# Shaping a nanobody against a putative metal-binding protein

The starting design is a 118-residue nanobody (VHH) directed at a putative metal-binding protein from Cytophagales.

Target sequence, possibly one domain of the protein: MENTVHVHEVIFMIGDQKGGHYNNASLIEDIKGKWGAEVNFMACSGVPFPPQDVVPFLMERSKIVLDDNGNISLHPNMQICNGHEKH

Starting nanobody: QVQLQESGGGLVQAGGSLRLSCAASGTSVSRMSVGWYRQAPGKERELVAGITTDGRKRYADSVKSRFTISRDNAKNTVYLQMNSLKPEDTAVYYCAAEVSEESGGDYWGQGTQVTVSS

Modelled complex:
């Protein structure tokens, strides 16, 4: 439980990418570099999942899209927190 | 438009039971990954129980074996059955969800108060 990160942090990581795109393999490598090889992720349910499940998770929720070469980008209409507003 | 509405809270004596409901509109609960959270005064909000779209469940250690999360697709509702309630369970309970195949953010209900008297 101690090494569990909210999956939205990966959305921020993808959005901060400059000049290139992650693919699944390079995203997993950077995830492990940032949070360690044993990191897990969670979202609203709190049920943890490993780095290899992050791309399927985000695609299923329309947070990211993949091009024909597997390059990852944020979904054009993606939102992280519905109904919340920054102060 | 996806909305979540909690209900079923109230005042109950210790050892009693309540069932909380998280009724969804604007989408099917079969597409939702849901967590129940609670927040007592002066404390941080904490996960109580969660259920994924494929039915995997998680419980906080403090409620394990006493609380049960479930989904009823016919009623479009996620439930939290709370048995053997203790005064320490007193809090506002919220449901939160992500929805499959939607680019919207997380959805939260407005909360329902649970008060457990000794």
């Amino acid at each position: 439980m101690e090494n569990t990160v909210h999956v939205h942090e990966v959305i921020f990581m993808i959005g901060d990418q400059k000049g290139g795109h992650y693919n699944n393999a390079s995203l997993i490598e950077d995830i492990k570099g940032k949070w360690g090889a044993e990191v897990n992720f969670m979202a609203c349910s709190g049920v943890p999942f490993p780095p290899q499940d992050v791309v399927p998770f985000l695609m299923e929720r329309s947070k990211i899209v993949l091009d024909d070469n597997g390059n990852i980008s944020l979904h054009p209409n993606m939102q992280i927190c519905n109904g919340h507003e920054k102060h | 438009q996806v909305q979540l509405q909690e209900s079923g809270g109230g005042l109950v004596q210790a050892g009693g039971s309540l069932r909380l409901s998280c009724a969804a509109s604007g989408t099917s609960v079969s597409r939702m990954s849901v967590g129940w959270y609670r927040q007592a005064p002066g404390k941080e909000r904490e996960l109580v129980a969660g259920i994924t779209t494929d039915g995997r469940k998680r419980y906080a250690d403090s409620v394990k074996s006493r609380f049960t999360i479930s989904r009823d697709n016919a009623k479009n509702t996620v439930y939290l059955q709370m048995n053997s309630l203790k005064p320490e369970d007193t809090a506002v309970y919220y449901c939160a969800a992500e929805v499959s195949e939607e680019s919207g953010g997380d959805y939260w209900g407005q909360g329902t108060q649970v008060t457990v008297s000794s």

Residues are numbered sequentially along each chain, not by an antibody convention. All structures and binding effects here are computed, and none has been tested by experiment.

The nanobody sits against a target loop running from Ala43 to Val47. Its Tyr37 and Glu98 hydrogen-bond to the backbone of target Cys44, while its Ala96 and Asp106 rest against that cysteine. Framework Leu47 meets target Gly46, and the CDR2 residues Thr52, Arg56 and Arg58 gather around target Val47. Further along, CDR3 uses its backbone to hydrogen-bond with target Glu60 and Lys63.

Each variant is made from, and compared with, the best design so far, called the baseline. Mutations are always in the nanobody.

## 1. Positions 96, 98 and 106

With phenylalanine in place of Ala96, valine in place of Glu98 and tyrosine in place of Asp106, the variant is predicted to bind worse. All three original residues touch target Cys44. Two new rings may crowd it, and valine cannot form glutamate's side-chain hydrogen bond. The modelled complex is too uncertain to say which matters, and the baseline stays.

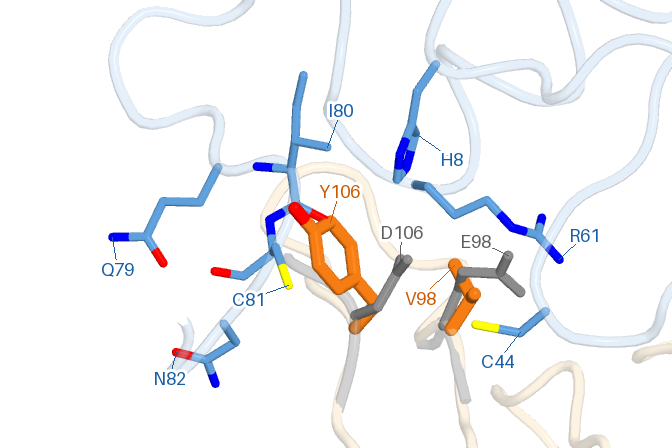
Tyr106 and Val98 are overlaid on the earlier pose near target Cys44 and Arg61, with old side chains gray, new ones orange and target residues blue. The close-ups each come from a single predicted structure, whose polar contacts are dashed; some don't hold up in repeat predictions, and the text doesn't count them.

## 2. Position 33

Glycine in place of Ser33 is predicted to bind better and becomes the baseline. This CDR1 serine only grazes target Cys44, Ser45 and Arg61, and glycine keeps faint contact with the first two. No new bond explains the gain, but removing the side chain may relieve crowding.

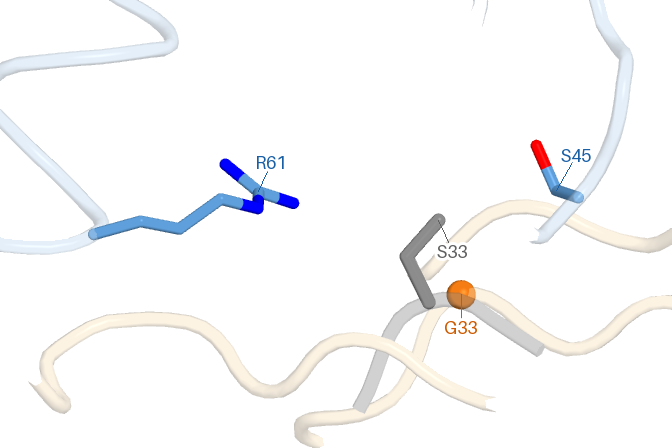
Glycine in place of Ser33, beside target Ser45 and Arg61.

## 3. Position 101

Asparagine in place of Glu101 leaves predicted binding about the same. Either residue makes a backbone-to-backbone hydrogen bond with target Glu60, which needs no particular side chain. Nanobody Glu98 loses its contact with target Ala43 at no evident cost. The mutation is not adopted here.

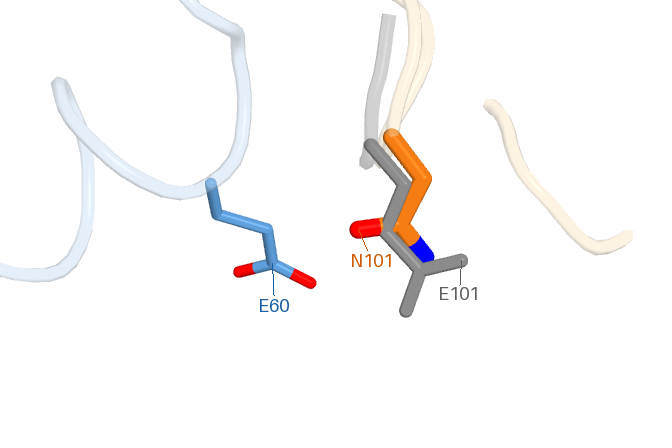
Asparagine in place of Glu101, beside target Glu60.

## 4. Positions 56, 105 and 106

This variant has lysine in place of Arg56, isoleucine in place of Gly105 and serine in place of Asp106. It is predicted to bind far worse and is dropped. In the baseline, Arg56 lies against target Val47, Asp106 meets target Cys44, and Gly105 skims target Lys63 and residues 79–82. Isoleucine may not fit that space, but no reliable placement emerges, and the three effects cannot be separated.

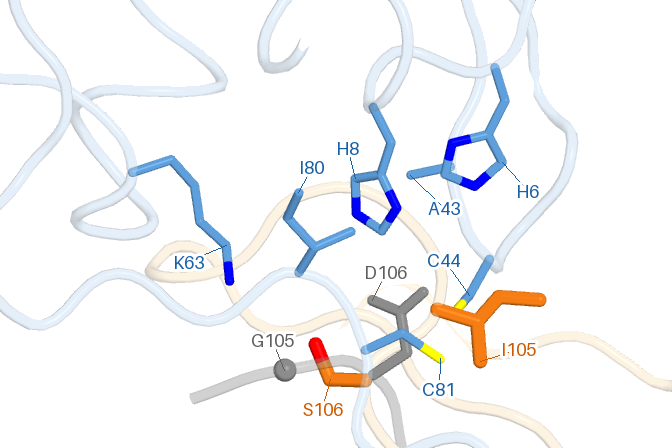
Ser106 and Ile105, overlaid on the earlier pose near target His8, Cys44, Lys63 and Ile80.

## 5. Position 98

The variant with aspartate in place of Glu98 is predicted to bind better, so it is carried forward. Aspartate has the same charge on a side chain one carbon shorter. It gives up contact with target Ala43, keeps the hydrogen bond to the Cys44 backbone and adds a salt bridge with Arg61. The shorter reach seems to position the carboxylate to serve both partners. Nanobody Ser103 also settles against target Asn77.

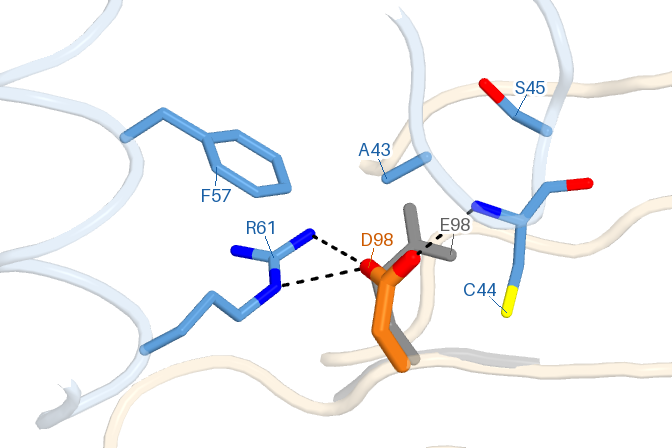
Aspartate in place of Glu98, among target Ala43, Cys44, Ser45 and Arg61.

## 6. Position 102

Predicted binding is essentially unchanged with serine in place of Glu102, and the baseline stands. Both residues sit at the fringe of target residues 60–63. Although that stretch includes Arg61 and Lys63, the glutamate forms no salt bridge there, which may be why its charge is dispensable.

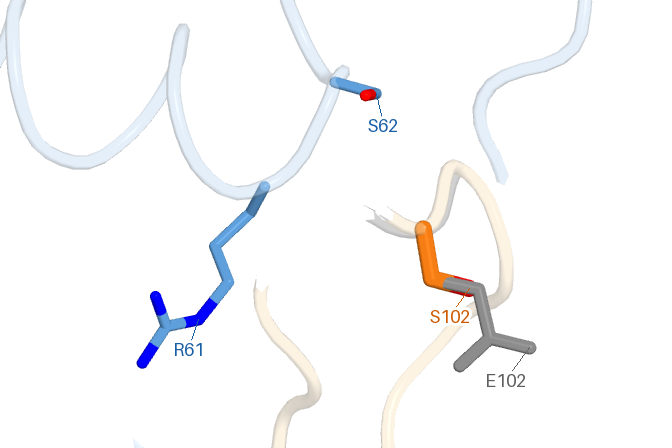
Serine in place of Glu102, near target Arg61 and Ser62.

## 7. Position 99

Aspartate in place of Val99 is predicted to bind far worse and is discarded. Like valine, it only brushes target Arg61, so the added charge earns no salt bridge. Meanwhile, the backbone hydrogen bonds from nanobody Glu101 to target Glu60 and from nanobody Ser103 to target Lys63 disappear. Valine may therefore help shape CDR3 while hardly meeting the target itself.

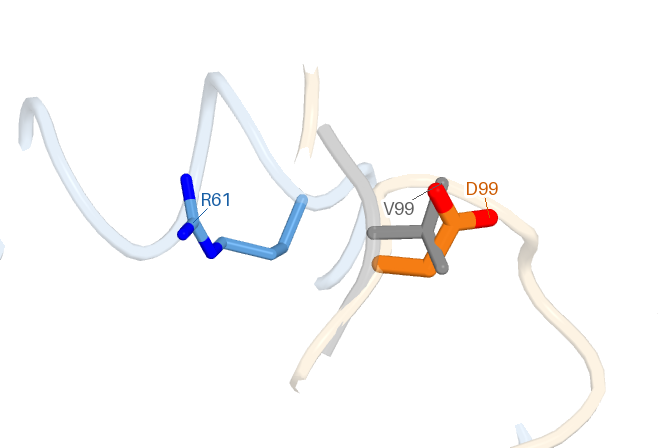
Aspartate in place of Val99, near target Arg61.

## 8. Positions 97, 98 and 100

Combining asparagine in place of Ala97, isoleucine in place of Asp98 and tyrosine in place of Ser100 gives a variant predicted to bind far worse. Isoleucine cannot reproduce aspartate's bonds to target Cys44 and Arg61. However, Ala97 near target Cys44 and Ser100 against target Glu60 also grow larger, and the variant has no dependable docked structure, so the cause stays open. None of the three is kept.

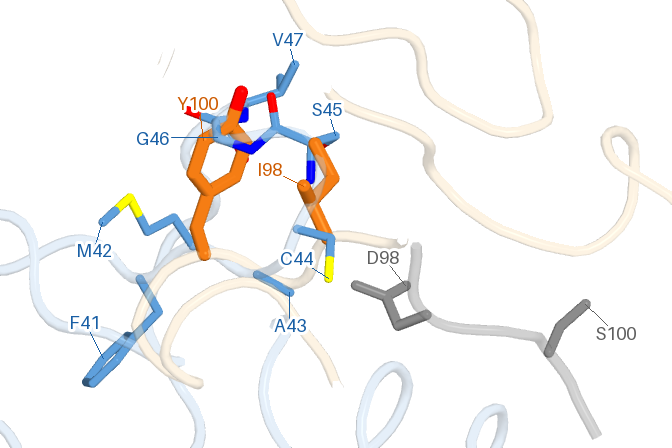
Tyr100 and Ile98, overlaid on the earlier pose with target residues Phe41 through Val47.

## 9. Position 106

With alanine in place of Asp106, the nanobody is predicted to bind far worse, so aspartate stays. Aspartate rests on target Cys44 and makes backbone hydrogen bonds with target Ile80 and Asn82. Alanine trades these for a contact with Cys81.

The loss spreads: nanobody Ala96 leaves target Cys44, Asp98 loses its hydrogen bond there, and Ser100 leaves target Glu60. Since alanine could in principle make the same backbone bonds, the aspartate side chain probably helps hold the loop in position.

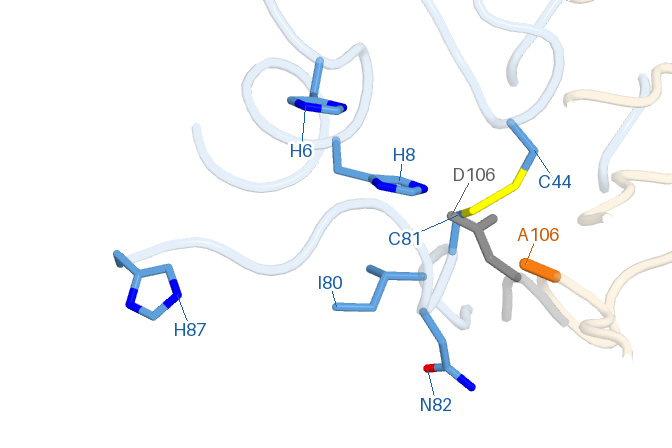
Alanine in place of Asp106, among target His6, His8, Cys44, Ile80, Cys81 and Asn82.

## 10. Position 57

Valine in place of Lys57 makes no appreciable difference to predicted binding and is not retained. Both have only glancing contact with target Val47. The nanobody's neighbouring arginines already cover that residue, so a hydrophobic side chain here apparently has little to add.

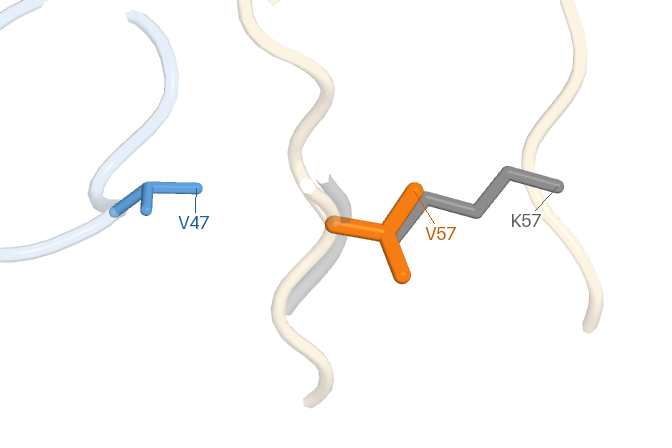
Valine in place of Lys57, near target Val47.

## 11. Position 99

The nanobody is predicted to bind worse with leucine in place of Val99, and the baseline holds. Leucine has the same marginal contact with target Arg61, so the contacts do not explain the decline. Hydrophobic character alone seems insufficient; valine's compact shape, branched close to the backbone, may matter too.

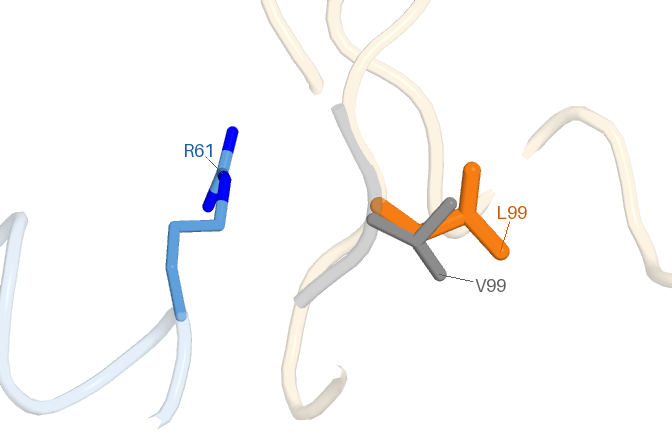
Leucine in place of Val99, near target Arg61.

## 12. Position 99

Given tyrosine in place of Val99, the variant is predicted to bind far worse and is set aside. The ring scarcely engages target Arg61. Elsewhere, nanobody Asp98 gains contact with target Ala43, and Asp106 forms a salt bridge with target Lys63. But nanobody Ser100 and Glu101 lose their holds on target Glu60, and Ser103 loses its hydrogen bond to Lys63. A new salt bridge apparently cannot make up for a disturbed loop.

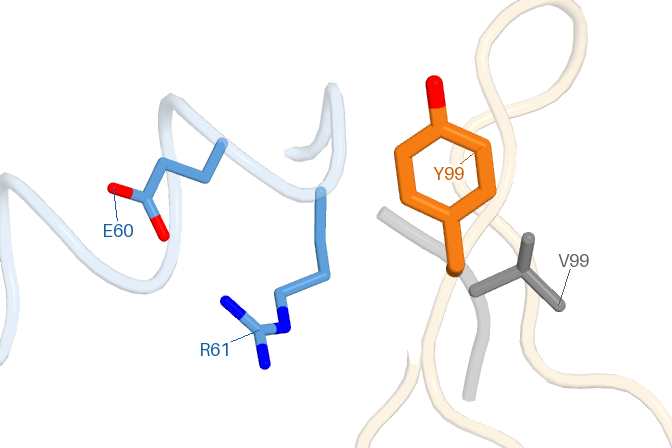
Tyrosine in place of Val99, near target Glu60 and Arg61.

## 13. Position 99

Glycine in place of Val99 is predicted to bind far worse, leaving the baseline as it is. Contact with target Arg61 remains faint. Nanobody Ser100 and Glu101 again let go of target Glu60, and Ser103 leaves target Asn77. Because smaller, larger and charged replacements all fare poorly, bulk alone cannot be the explanation. More likely, valine supports a particular CDR3 shape.

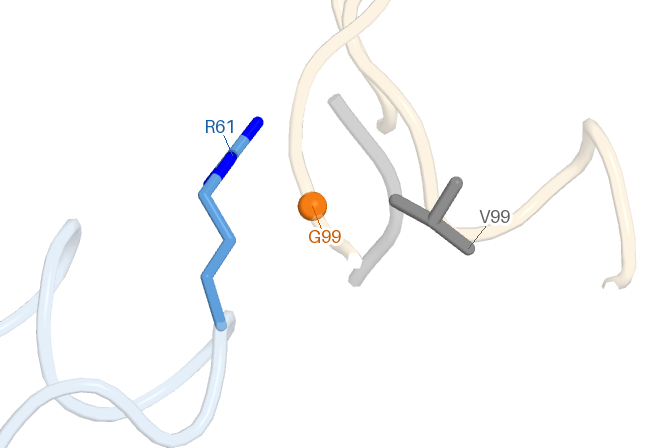
Glycine in place of Val99, near target Arg61.

## 14. Positions 57, 97 and 105

Here the variant carries histidine in place of Lys57, leucine in place of Ala97 and tyrosine in place of Gly105. It is predicted to bind far worse and goes no further. The original residues make only light contact: Lys57 with target Val47, Ala97 with Cys44, and Gly105 with Lys63 and residues 79–82. Position 57 tolerates valine, so crowding at the two CDR3 positions is a reasonable suspicion, but no trustworthy complex is available to check it.

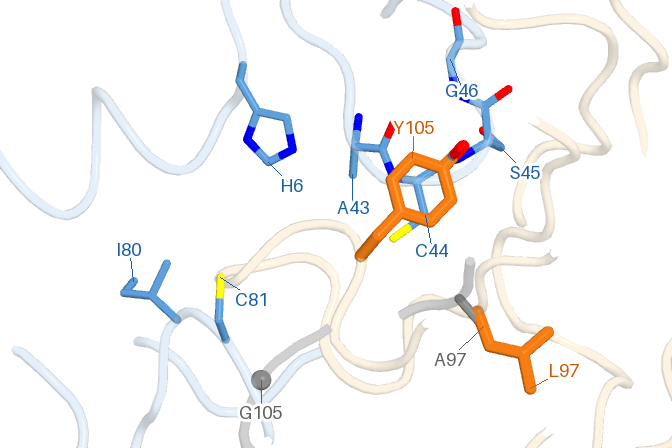
Tyr105 and Leu97, overlaid on the earlier pose near target Cys44, Ile80 and Cys81.

## 15. Positions 100, 101 and 103

With lysine in place of Ser100, asparagine in place of Glu101 and proline in place of Ser103, the variant is predicted to bind better. All three enter the baseline.

Lysine keeps serine's contact with target Glu60 and adds a salt bridge to it. Asparagine preserves the backbone bond to Glu60 while removing a nearby negative charge. Proline loses serine's hydrogen bond to target Asn77, but still lies against Ser62 and Asn77 and keeps backbone bonds to Lys63 and Gln79. Its ring may stiffen the loop. Asparagine alone made little difference in variant 3, on an earlier baseline, and the shares of lysine and proline cannot be told apart.

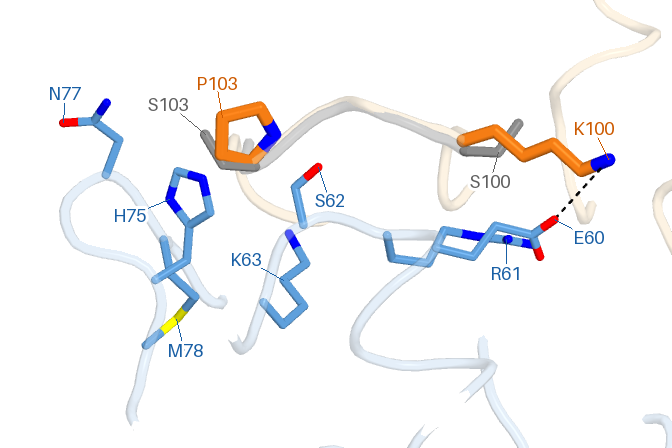
Proline in place of Ser103 and lysine in place of Ser100, near target Glu60, Ser62, Lys63 and Asn77.

## 16. Position 33

Leucine in place of Gly33 yields a nanobody predicted to bind far worse, so glycine remains. The baseline glycine lies just within reach of the target around Cys44 and Ser45, whereas the variant cannot be placed with any certainty. Glycine outperforming both serine and leucine suggests that there is little room here for a side chain.

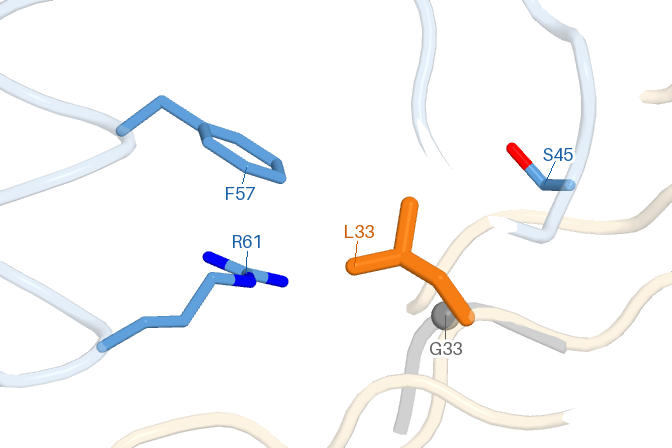
Leucine in place of Gly33, near target Ser45, Phe57 and Arg61.

## 17. Position 58

With asparagine in place of Arg58, predicted binding holds about level, and arginine is kept. Asparagine also hydrogen-bonds to the backbone of target Gly46 and rests against Val47, suggesting that a hydrogen-bond donor suffices without a positive charge. Nanobody Leu47 gains contact with target Ser45, while Tyr37 loses its close fit against target Cys44.

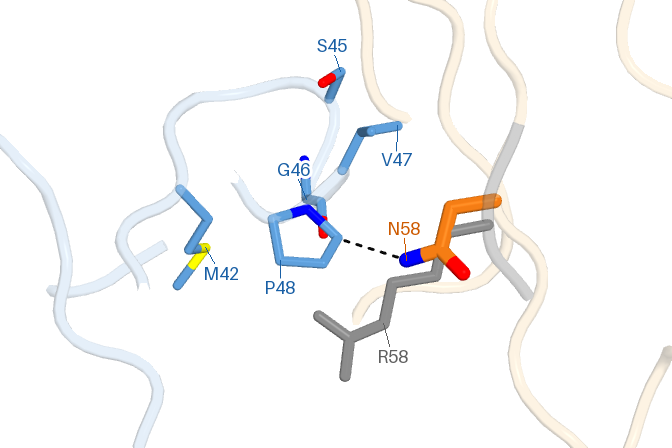
Asparagine in place of Arg58, beside target Gly46, Val47 and Pro48.

## 18. Positions 50, 100 and 105

A variant with leucine in place of Gly50, arginine in place of Lys100 and alanine in place of Gly105 is predicted to bind far worse and is rejected. Arginine could in principle keep lysine's salt bridge with target Glu60. The added side chains may be harder to accommodate, since Gly50 lies near target Ser45 and Val47, and Gly105 near target residues 79–82. With no credible binding geometry and three changes at once, this remains a guess.

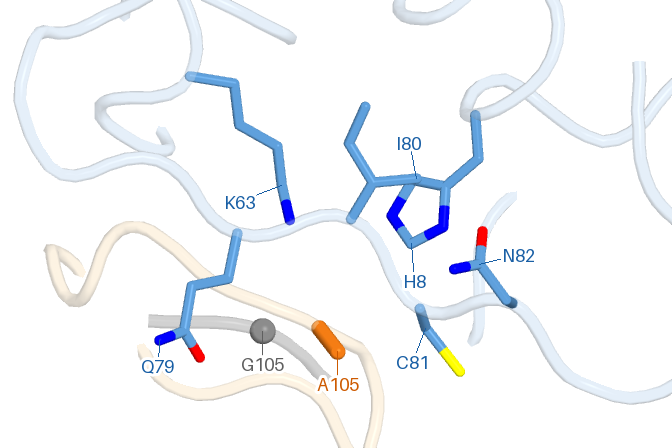
Alanine in place of Gly105, near target His8, Lys63 and Gln79 through Asn82.

## 19. Position 53

Tyrosine in place of Thr53 is predicted to bind worse and is not taken up. Threonine sits at the edge of target Arg61, and tyrosine extends toward Glu60 without engaging either firmly. Nanobody Tyr37 loses its close fit against target Cys44, as does Asp98 against target Arg61. The first loss is tolerated in variant 17, so disturbance around Arg61 may matter more.

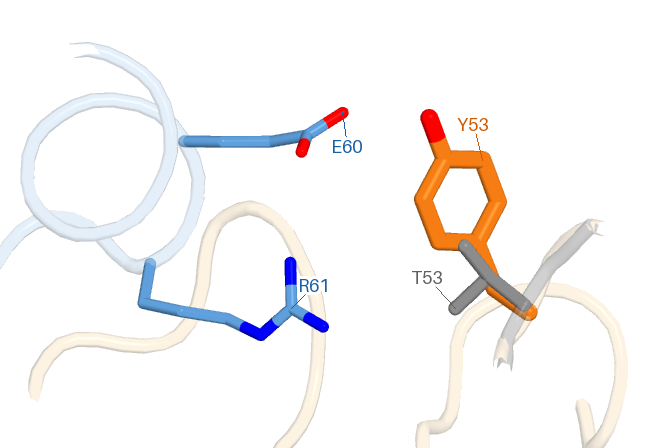
Tyrosine in place of Thr53, near target Glu60 and Arg61.

## The resulting design

The best design overall is variant 15, which carries Gly33, Asp98, Lys100, Asn101 and Pro103. It is predicted to bind far better than the starting nanobody, although confidence in its modelled interface is only moderate.

Final nanobody: QVQLQESGGGLVQAGGSLRLSCAASGTSVSRMGVGWYRQAPGKERELVAGITTDGRKRYADSVKSRFTISRDNAKNTVYLQMNSLKPEDTAVYYCAADVKNEPGGDYWGQGTQVTVSS

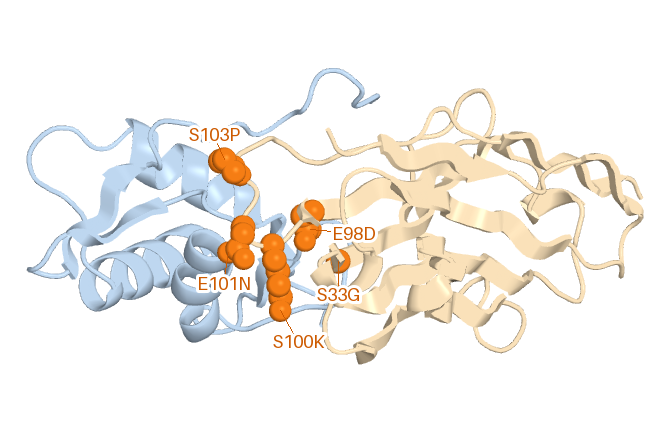
The whole final complex, with the target pale blue, the nanobody pale orange and side chains that differ from the start as orange spheres.

## What this target asks of a binder

The predictions favor an interface centred on target Cys44. Nanobody Gly35, Tyr37 and Asp98 hydrogen-bond to its backbone, with Ala96 and Asp106 close against it. Beside these, CDR2 covers target Val47, and arginine or asparagine at position 58 can bond to target Gly46. Framework Arg45, Tyr94 and Trp108 extend the interface to target Glu85 and Lys86.

In CDR3, the models favor a short acidic side chain at position 98, facing target Arg61, and aspartate at 106. Lysine at 100, facing target Glu60, is favored as part of a set with Asn101 and Pro103. Glycine is preferred at 33 and valine at 99, apparently for fit and loop shape. Positions 57, 101 and 102 tolerate the substitutions tried.

The predictions argue against a bulky residue at 33 or 53, against replacing Val99, and against trimming Asp106 to alanine. Enlarging Gly50, Ala96, Ala97 or Gly105 also looks risky, though each is tested only alongside other mutations. Above all, they favor preserving the CDR3 shape that lets its backbone pair with target Glu60, Lys63, Gln79 and Ile80.